User: How can a small helical protein grip a surface where greasy side chains lie among charged ones? The target is an archaeal ArnR1-like winged helix-turn-helix domain-containing protein, and the binder has 91 residues.

Target sequence: MSEPSFSVDASVLIGEGGVKLLIALRMGATTIEEVARLSGLNERVARAKFNTLQELGLVKEKEGRITLSSKGKTILEEVILECLRT

Starting binder: MSEKEKRREKLREALSILEDYARMRYVSSGYEDVSEEEVREAAKEILLELLEDAASSLSARENSLSSKGEIEKIKEEKEEAEELIKELKEL

Backbone model:
């Protein structure tokens, strides 16, 4: 088993599906159903990924609406730039 | 293989993923006969928006920092984002 990390690469933790979920939220989705449709995920998978991102503080849910946290916005921006770095 | 060529390859990979997203967005909105050109343009617009967000956030951080070392690192990251935006507009 690999060692616990004090600094974990967010793109590794969230995976491609997690990045798609963050993009959907950034672009205006507010429900798990919308995120699932936009990401090509079924709702169960989308909910599971949302829960993981919520544990990381990257997303939040209030009164039935899901949104990107400010930490989540920062992480998305970092992941986009990291994925495009040569 | 040049740095420009590597950068364009990375941009094409990101665009391919965003094309899938753009298709799902069109389907969810009830558009059944969207052309590939429309999908490519939508993906490009999404990526531009994400990169502009990143550049704006880096500018805001630069303006709030007082450390010379932190400011220089932020400027380098911002220059990278701006070059990606320039290259993307040329695709």
């Amino acid at each position: 088993m690999s060692e616990p990390s004090f600094s974990v690469d967010a793109s590794v933790l969230i995976g491609e599906g997690g990045v798609k979920l963050l993009i959907a939220l950034r672009m205006g989705a507010t429900t798990i159903e919308e995120v699932a449709r936009l990401s090509g995920l079924n709702e169960r998978v989308a909910r599971a990924k949302f829960n993981t991102l919520q544990e990381l503080g990257l997303v939040k849910e209030k009164e039935g609406r899901i949104t990107l946290s400010s930490k989540g916005k920062t992480i998305l921006e970092e992941v986009i730039l990291e994925c495009l770095r040569t | 293989m040049s740095e420009k060529e590597k950068r364009r390859e990375k941009l094409r990979e990101a665009l391919s993923i965003l094309e899938d997203y753009a298709r799902m967005r069109y389907v969810s909105s009830g558009y059944e006969d969207v052309s590939e050109e429309e999908v490519r343009e939508a993906a490009k617009e999404i990526l531009l928006e994400l990169l502009e967000d990143a550049a704006s956030s880096l500018s805001a951080r630069e303006n709030s920092l007082s450390s010379k070392g932190e400011i220089e690192k932020i400027k380098e990251e911002k220059e990278e984002a701006e070059e990606l935006i320039k290259e993307l507009k040329e695709l």

Expert: It has to cover nonpolar groups such as the target's Ile23, Leu38, Ile80 and Leu84, while leaving charges such as Arg26 and Glu77 with water or a partner. Every structure and outcome here is computed, a model's picture of the interface with no laboratory measurement behind it.

User: What does Glu3Leu do in the binder's first helix?

Expert: It is predicted to boost binding. Glu3 hydrogen-bonds to the target's Thr86, whereas leucine rests against that residue. Threonine has a methyl group as well as a hydroxyl, so nonpolar contact may serve better than an exposed hydrogen bond. Binder Ser57 and Glu80 lose polar links to target Lys73 and Arg85, yet this variant becomes the running best.

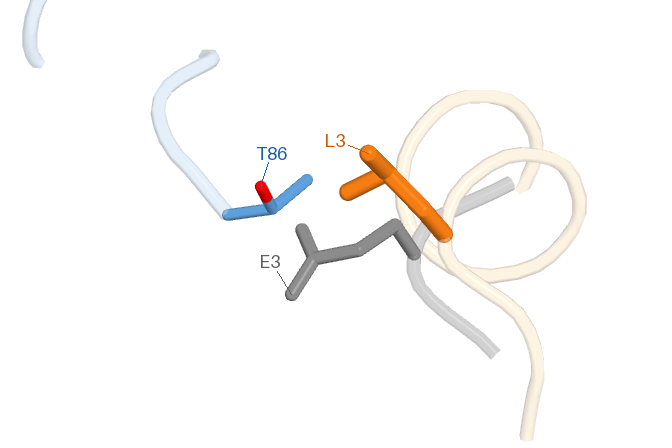
Glu3Leu beside target Thr86, with the old side chain gray, the new one orange and target residues blue. Dashes in these pictures mark polar contacts in a single prediction; the discussion ignores those that don't recur across predictions.

User: What about adding Lys10Ser + Ser28Ala?

Expert: Predicted binding diminishes sharply, so neither is kept. Ser10 still meets the target's Leu84, but offers much less hydrocarbon than lysine. Ala28 lies against target Arg37 without the hydrogen bond that serine makes. Either loss could be responsible.

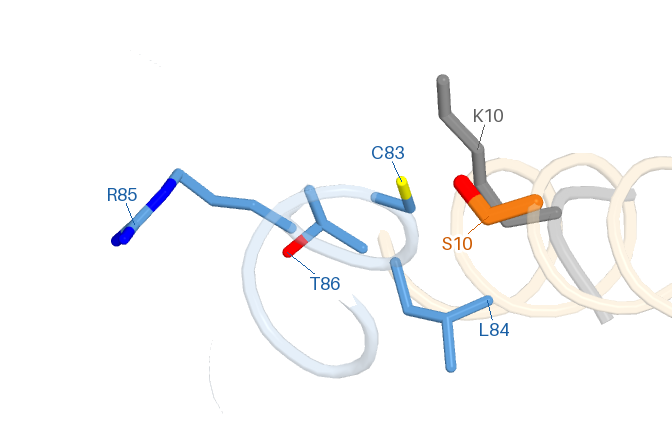
Lys10Ser with target Cys83, Leu84, Arg85 and Thr86.

User: And Asp53Ile, in the second helix?

Expert: This is predicted to diminish binding greatly. Asp53 forms a salt bridge with the target's Arg26, although it also sits near the like-charged Glu77. Isoleucine removes both attraction and repulsion, and the model finds no reliable placement for the binder, so new contacts cannot be read. The bridge probably outweighs the repulsion, and Asp53 stays.

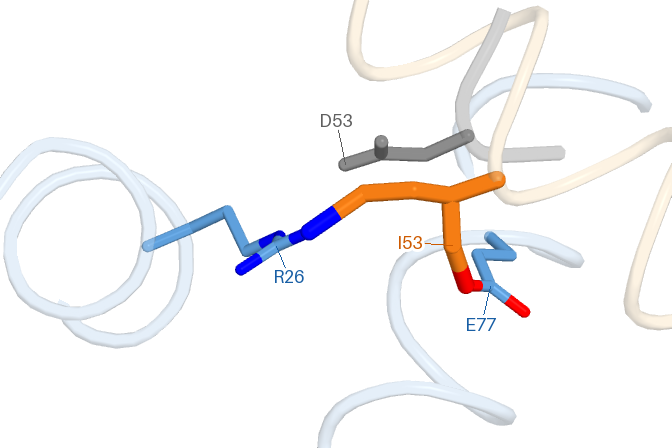
Asp53Ile with target Arg26 and Glu77.

User: How does Leu50Val + Ala54Asn fare?

Expert: The pair is expected to diminish binding and is dropped. Leu50 lies against the target's Ile80, and Ala54 against Glu77 and Leu81. In the variant the binder shifts, with Val50 meeting all of these and Asn54 only Leu81. The first helix picks up contacts with target Met27 and Lys20, but Asp53 loses its bridge to Arg26. A shorter side chain alongside a larger polar one may seat the second helix less well.

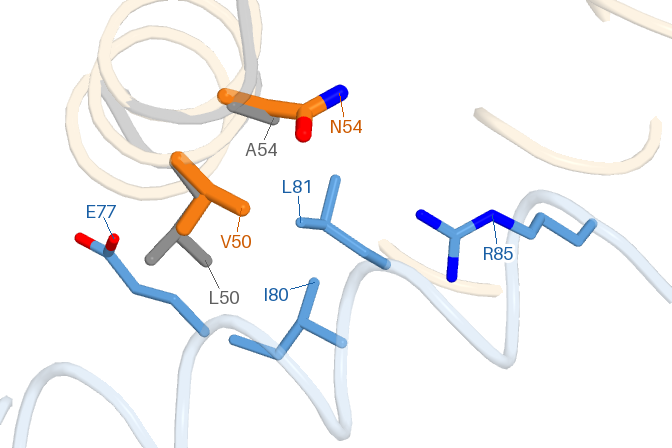
Leu50Val + Ala54Asn with target Glu77, Ile80, Leu81 and Arg85, the old binder overlaid on the new pose.

User: What comes of Met24Asn + Ser57Arg?

Expert: Together they are predicted to boost binding, and both enter the running best. Met24 simply leans on the target's Leu38, while asparagine keeps that contact and hydrogen-bonds to its backbone. Ser57 hydrogen-bonds to target Glu77, while the longer, positive arginine forms salt bridges with Glu77 and Glu78 and a hydrogen bond with Thr74. Both changes look chemically apt, and this variant cannot divide the credit.

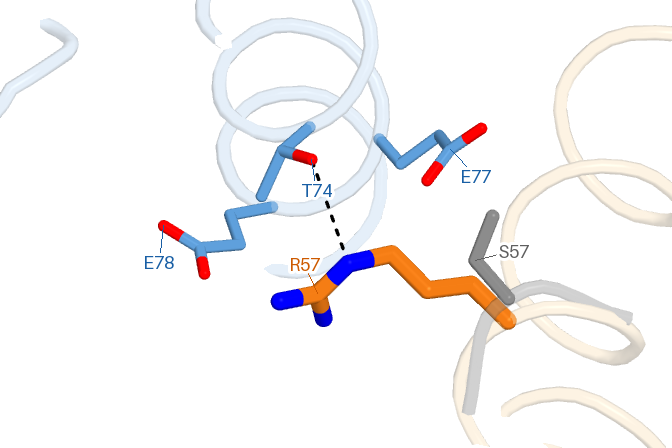
Ser57Arg with target Thr74, Glu77 and Glu78.

User: What happens with Arg7Leu?

Expert: The model predicts diminished binding, so Arg7 is retained. Arginine only grazes the target's Thr86, and leucine settles against it. However, binder Leu3 loses Thr86 and binder Leu51 loses target Leu84. The new contact seems to come at the expense of existing ones, even with binder Glu80 regaining its bridge to target Arg85.

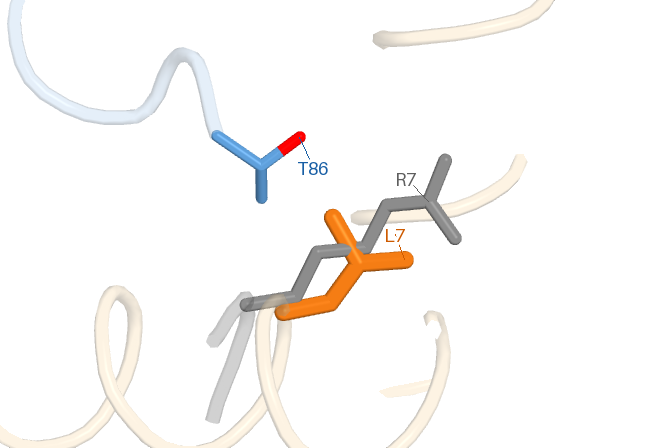
Arg7Leu with target Thr86.

User: And Tyr21Thr + Leu50Phe?

Expert: Binding is predicted to diminish steeply, and the running best stands. Tyr21 covers the target's Ala24 and Leu38, whereas the smaller threonine meets Met27 and Leu38. Phe50 keeps leucine's contacts with target Ile23, Leu76 and Ile80 and adds Arg26, but binder Leu51 and Asp53 slip off target Leu84 and Glu77. Losing a ring at one site or crowding the other could explain it.

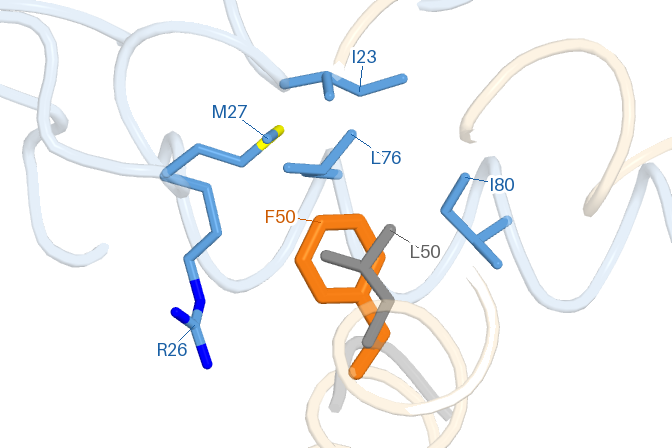
Leu50Phe with target Ile23, Arg26, Met27, Leu76 and Ile80.

User: What if Asn24Met restores the original residue there?

Expert: That alone is predicted to diminish binding markedly. Methionine only brushes the target's Arg37 and Leu38, and its side chain cannot replace asparagine's hydrogen bond to the Leu38 backbone. Binder Leu50 also loses target Ile23. Asn24 stays, and this suggests it contributes to the earlier paired gain, though Arg57's share remains unknown.

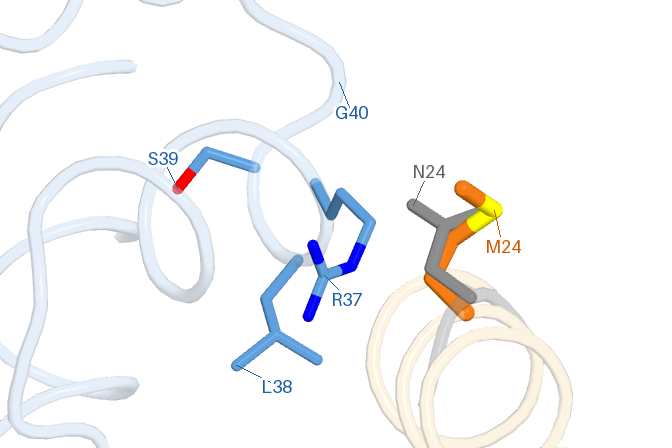
Asn24Met with target Arg37, Leu38, Ser39 and Gly40.

User: What does Ile17Phe + Tyr21Phe give?

Expert: Predicted binding is essentially unchanged, and the pair is not adopted. Ile17 skims the target's Glu16 and Lys20, while Phe17 lies against both and Ile23. Phe21 adds Lys20, Ile23 and Ser39 to tyrosine's contacts with Ala24 and Leu38. The contacts do not explain why this wider coverage brings no gain.

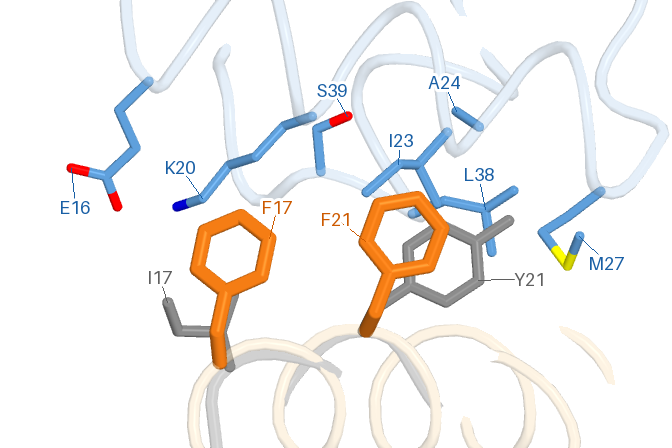
Ile17Phe + Tyr21Phe with target Glu16, Lys20, Ile23, Ala24, Leu38 and Ser39.

User: And Tyr21Phe by itself?

Expert: It is predicted to leave binding about where it is. The ring still covers the target's Ala24 and Leu38 and now reaches Ile23. Tyrosine's hydroxyl appears dispensable on this mostly nonpolar patch, but removing it offers no clear advantage, so the running best keeps Tyr21.

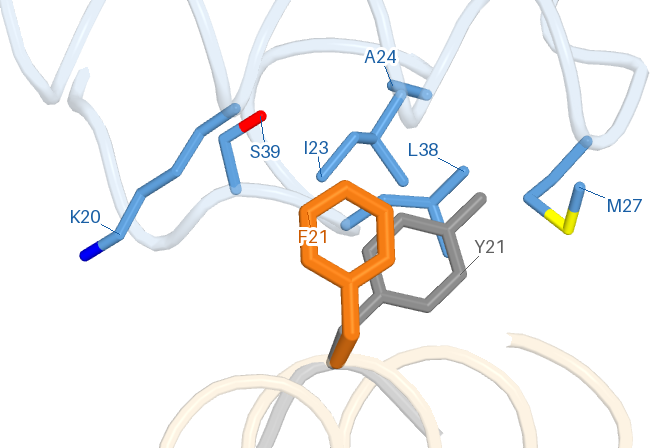
Tyr21Phe with target Lys20, Ile23, Ala24, Met27, Leu38 and Ser39.

User: How about Glu49Ser + Leu84Val, in the binder's second and third helices?

Expert: The prediction is greatly diminished binding, and both are discarded. Glu49 lies along the target's Arg26, and serine hydrogen-bonds to it but gives up the complementary charge. Binder residue 84 touches the target's own Leu84 either way, though valine has less reach. Serine and valine also favor helices less than the residues they replace, so the cause could lie at either site.

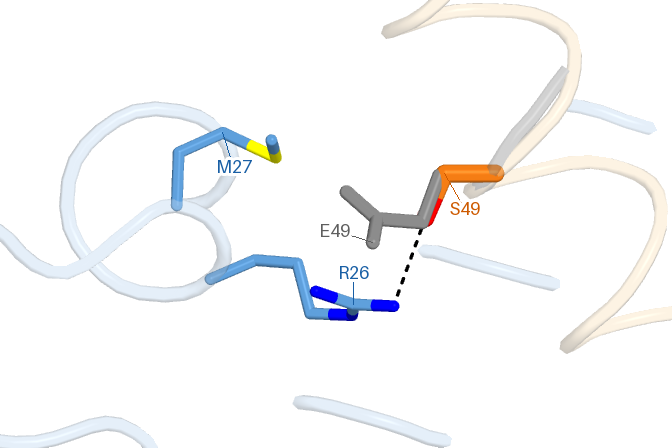
Glu49Ser with target Arg26 and Met27.

User: What does Leu51Ile do?

Expert: It is predicted to diminish binding heavily, so Leu51 remains. Both isomers contact the target's Leu84, and binder Leu58 even gains contact with target Leu81, so the contacts do not account for the drop. Isoleucine branches closer to the backbone, which might disturb the helix or its fit against its neighbors.

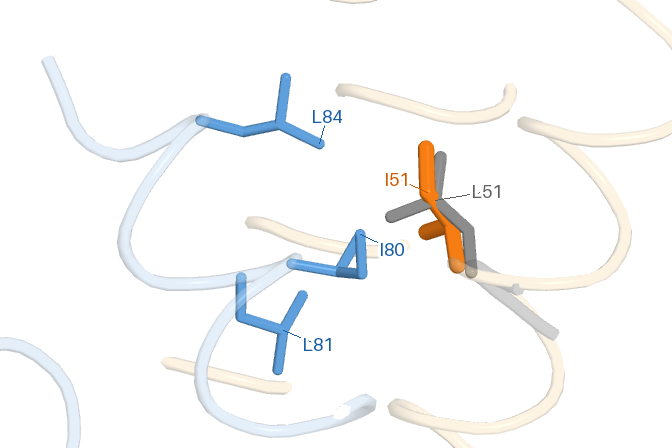
Leu51Ile with target Ile80, Leu81 and Leu84.

User: And Tyr21Phe + Ala55Val?

Expert: No appreciable change in binding is predicted, and neither is carried forward. Phe21 adds the target's Ile23 and Met27 to the patch that tyrosine covers. Binder residue 55, in the second helix, makes no lasting target contact as alanine or valine, which fits its apparent indifference to the swap.

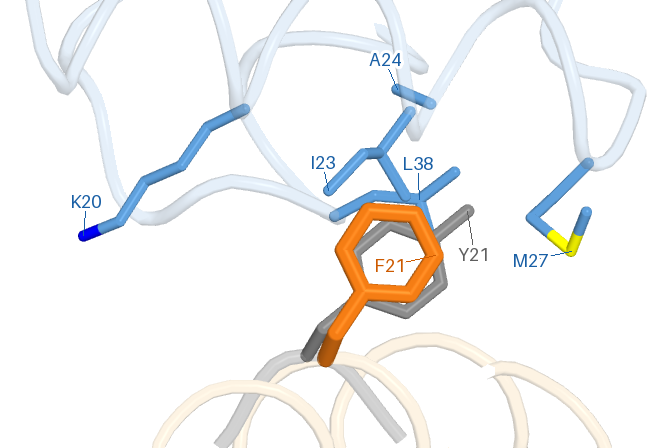
Tyr21Phe with target Lys20, Ile23, Ala24, Met27 and Leu38.

User: What about Tyr21Phe + Ser28Met?

Expert: This combination is predicted to boost binding and becomes the running best. Ser28 now makes only glancing contact with the target's Arg37, whereas methionine stretches across Glu34, Arg37 and Leu38. Phe21 spreads beyond Ala24 and Leu38 to Lys20, Ile23, Met27 and Ser39, and binder Asn24 gains a hydrogen bond to the Arg37 backbone. Since Tyr21Phe alone is neutral, Met28 is the likely source of the gain, perhaps with the ring's help. Its flexible chain suits the hydrocarbon stems of charged residues.

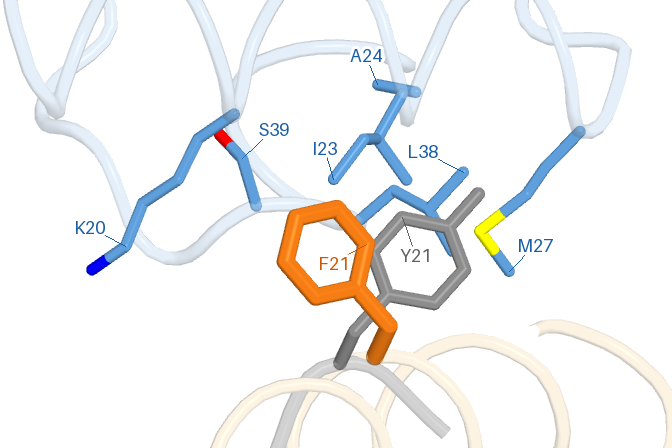
Tyr21Phe with target Lys20, Ile23, Ala24, Met27, Leu38 and Ser39.

User: Where does Asn24Gly lead?

Expert: To sharply diminished predicted binding, so Asn24 is kept. Asparagine hydrogen-bonds to the backbone of the target's Arg37 and Leu38, while glycine scarcely reaches Leu38, and binder Arg25 loses target Met27. Glycine may also loosen the helix. With the larger methionine faring poorly too, the amide's hydrogen bonding seems to be what matters.

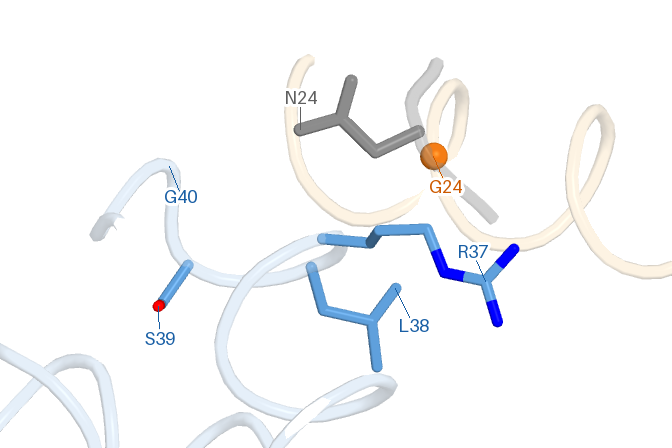
Asn24Gly with target Arg37, Leu38, Ser39 and Gly40.

User: And Leu3Ile?

Expert: Binding is predicted to hold roughly steady, and Leu3 stays. Isoleucine makes lighter contact with the target's Thr86 than leucine does, while binder Glu80 bridges to target Arg85. Both do well where glutamate does less well, so nonpolar character may count for more here than a close fit.

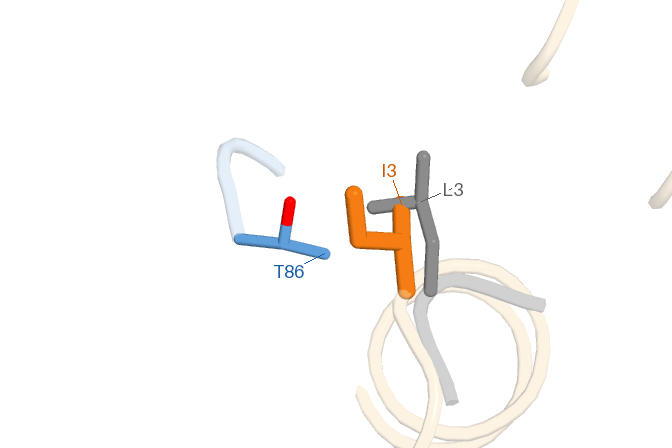
Leu3Ile with target Thr86.

User: What does Ile17Val change?

Expert: It is expected to make little difference to binding and is not taken up. Ile17 only just reaches the target's Lys20, and the shorter valine has no persistent target contact. Along with the neutral variant containing Phe17, this suggests a tolerant position at the interface's edge.

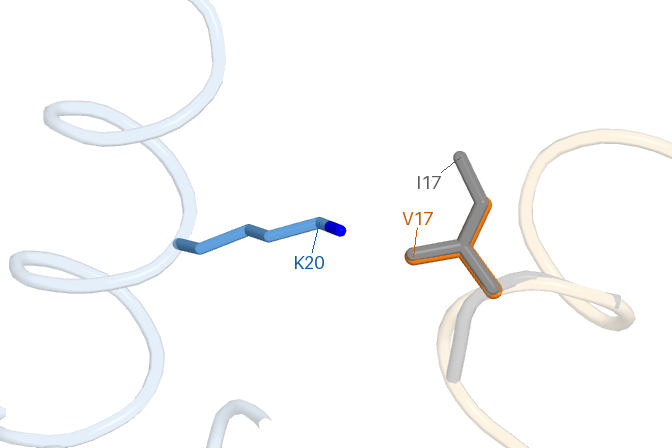
Ile17Val with target Lys20.

User: How does Lys10Tyr + Met28Trp turn out?

Expert: These substitutions are predicted to diminish binding severely, leaving the running best in place. Tyr10 trades lysine's contact with the target's Leu84 for contact with Cys83 and a hydrogen bond to the Ile80 backbone. Meanwhile binder Leu3 and Lys6 lose target Thr86, and Leu11 loses target Leu84. Trp28 meets Glu34, Arg37 and Leu38 just as methionine does. The losses cluster around Tyr10, hinting that it displaces that end of the helix, but the bulky tryptophan may share the blame.

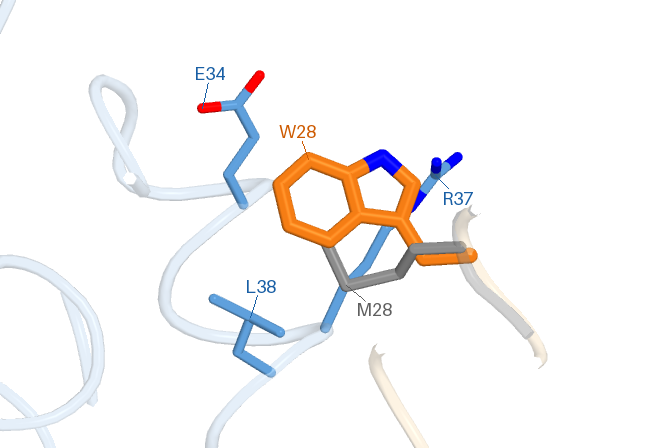
Met28Trp with target Glu34, Arg37 and Leu38.

User: Which design is best overall?

Expert: The one carrying Glu3Leu + Tyr21Phe + Met24Asn + Ser28Met + Ser57Arg. It is predicted to bind far better than the starting binder, with a confidently modelled interface.

Final binder: MSLKEKRREKLREALSILEDFARNRYVMSGYEDVSEEEVREAAKEILLELLEDAASRLSARENSLSSKGEIEKIKEEKEEAEELIKELKEL

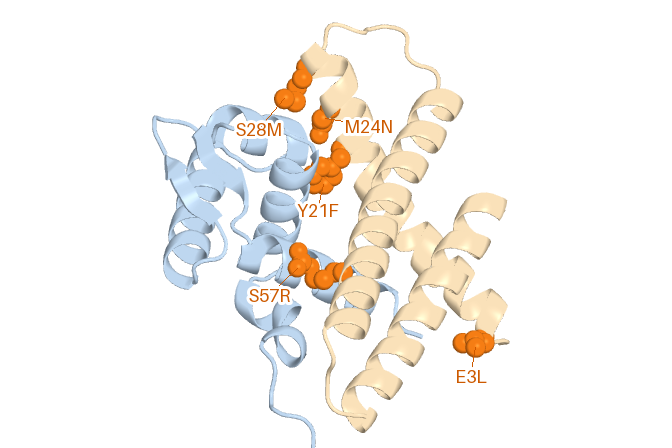
The whole final complex, with the target pale blue, the binder pale orange and side chains that differ from the start as orange spheres.

User: So what does this target want from a binder?

Expert: The predictions favor nonpolar coverage combined with well-placed polar partners. On the binder's first helix, that means leucine or isoleucine at 3 near target Thr86, an aromatic ring at 21 over target Ala24 and Leu38, and methionine at 28 across target Glu34, Arg37 and Leu38. Between the ring and the methionine, asparagine at 24 hydrogen-bonds to the target's backbone.

On the second helix, they favor Asp53 opposite target Arg26, and leucine at 51 against target Leu84. Arg57 suits target Thr74 and Glu77, though it is never tested alone. Binder Lys10, Glu49, Leu50, Ala54 and Leu84 are sensible to keep, with the caution that the evidence comes from paired substitutions. Positions 17 and 55 appear tolerant.

The predictions argue against removing the amide at 24, making 53 hydrophobic, putting isoleucine at 51 or placing leucine at 7. They also warn against judging a substitution by its new contacts alone, since several variants gain one while disturbing the interface nearby.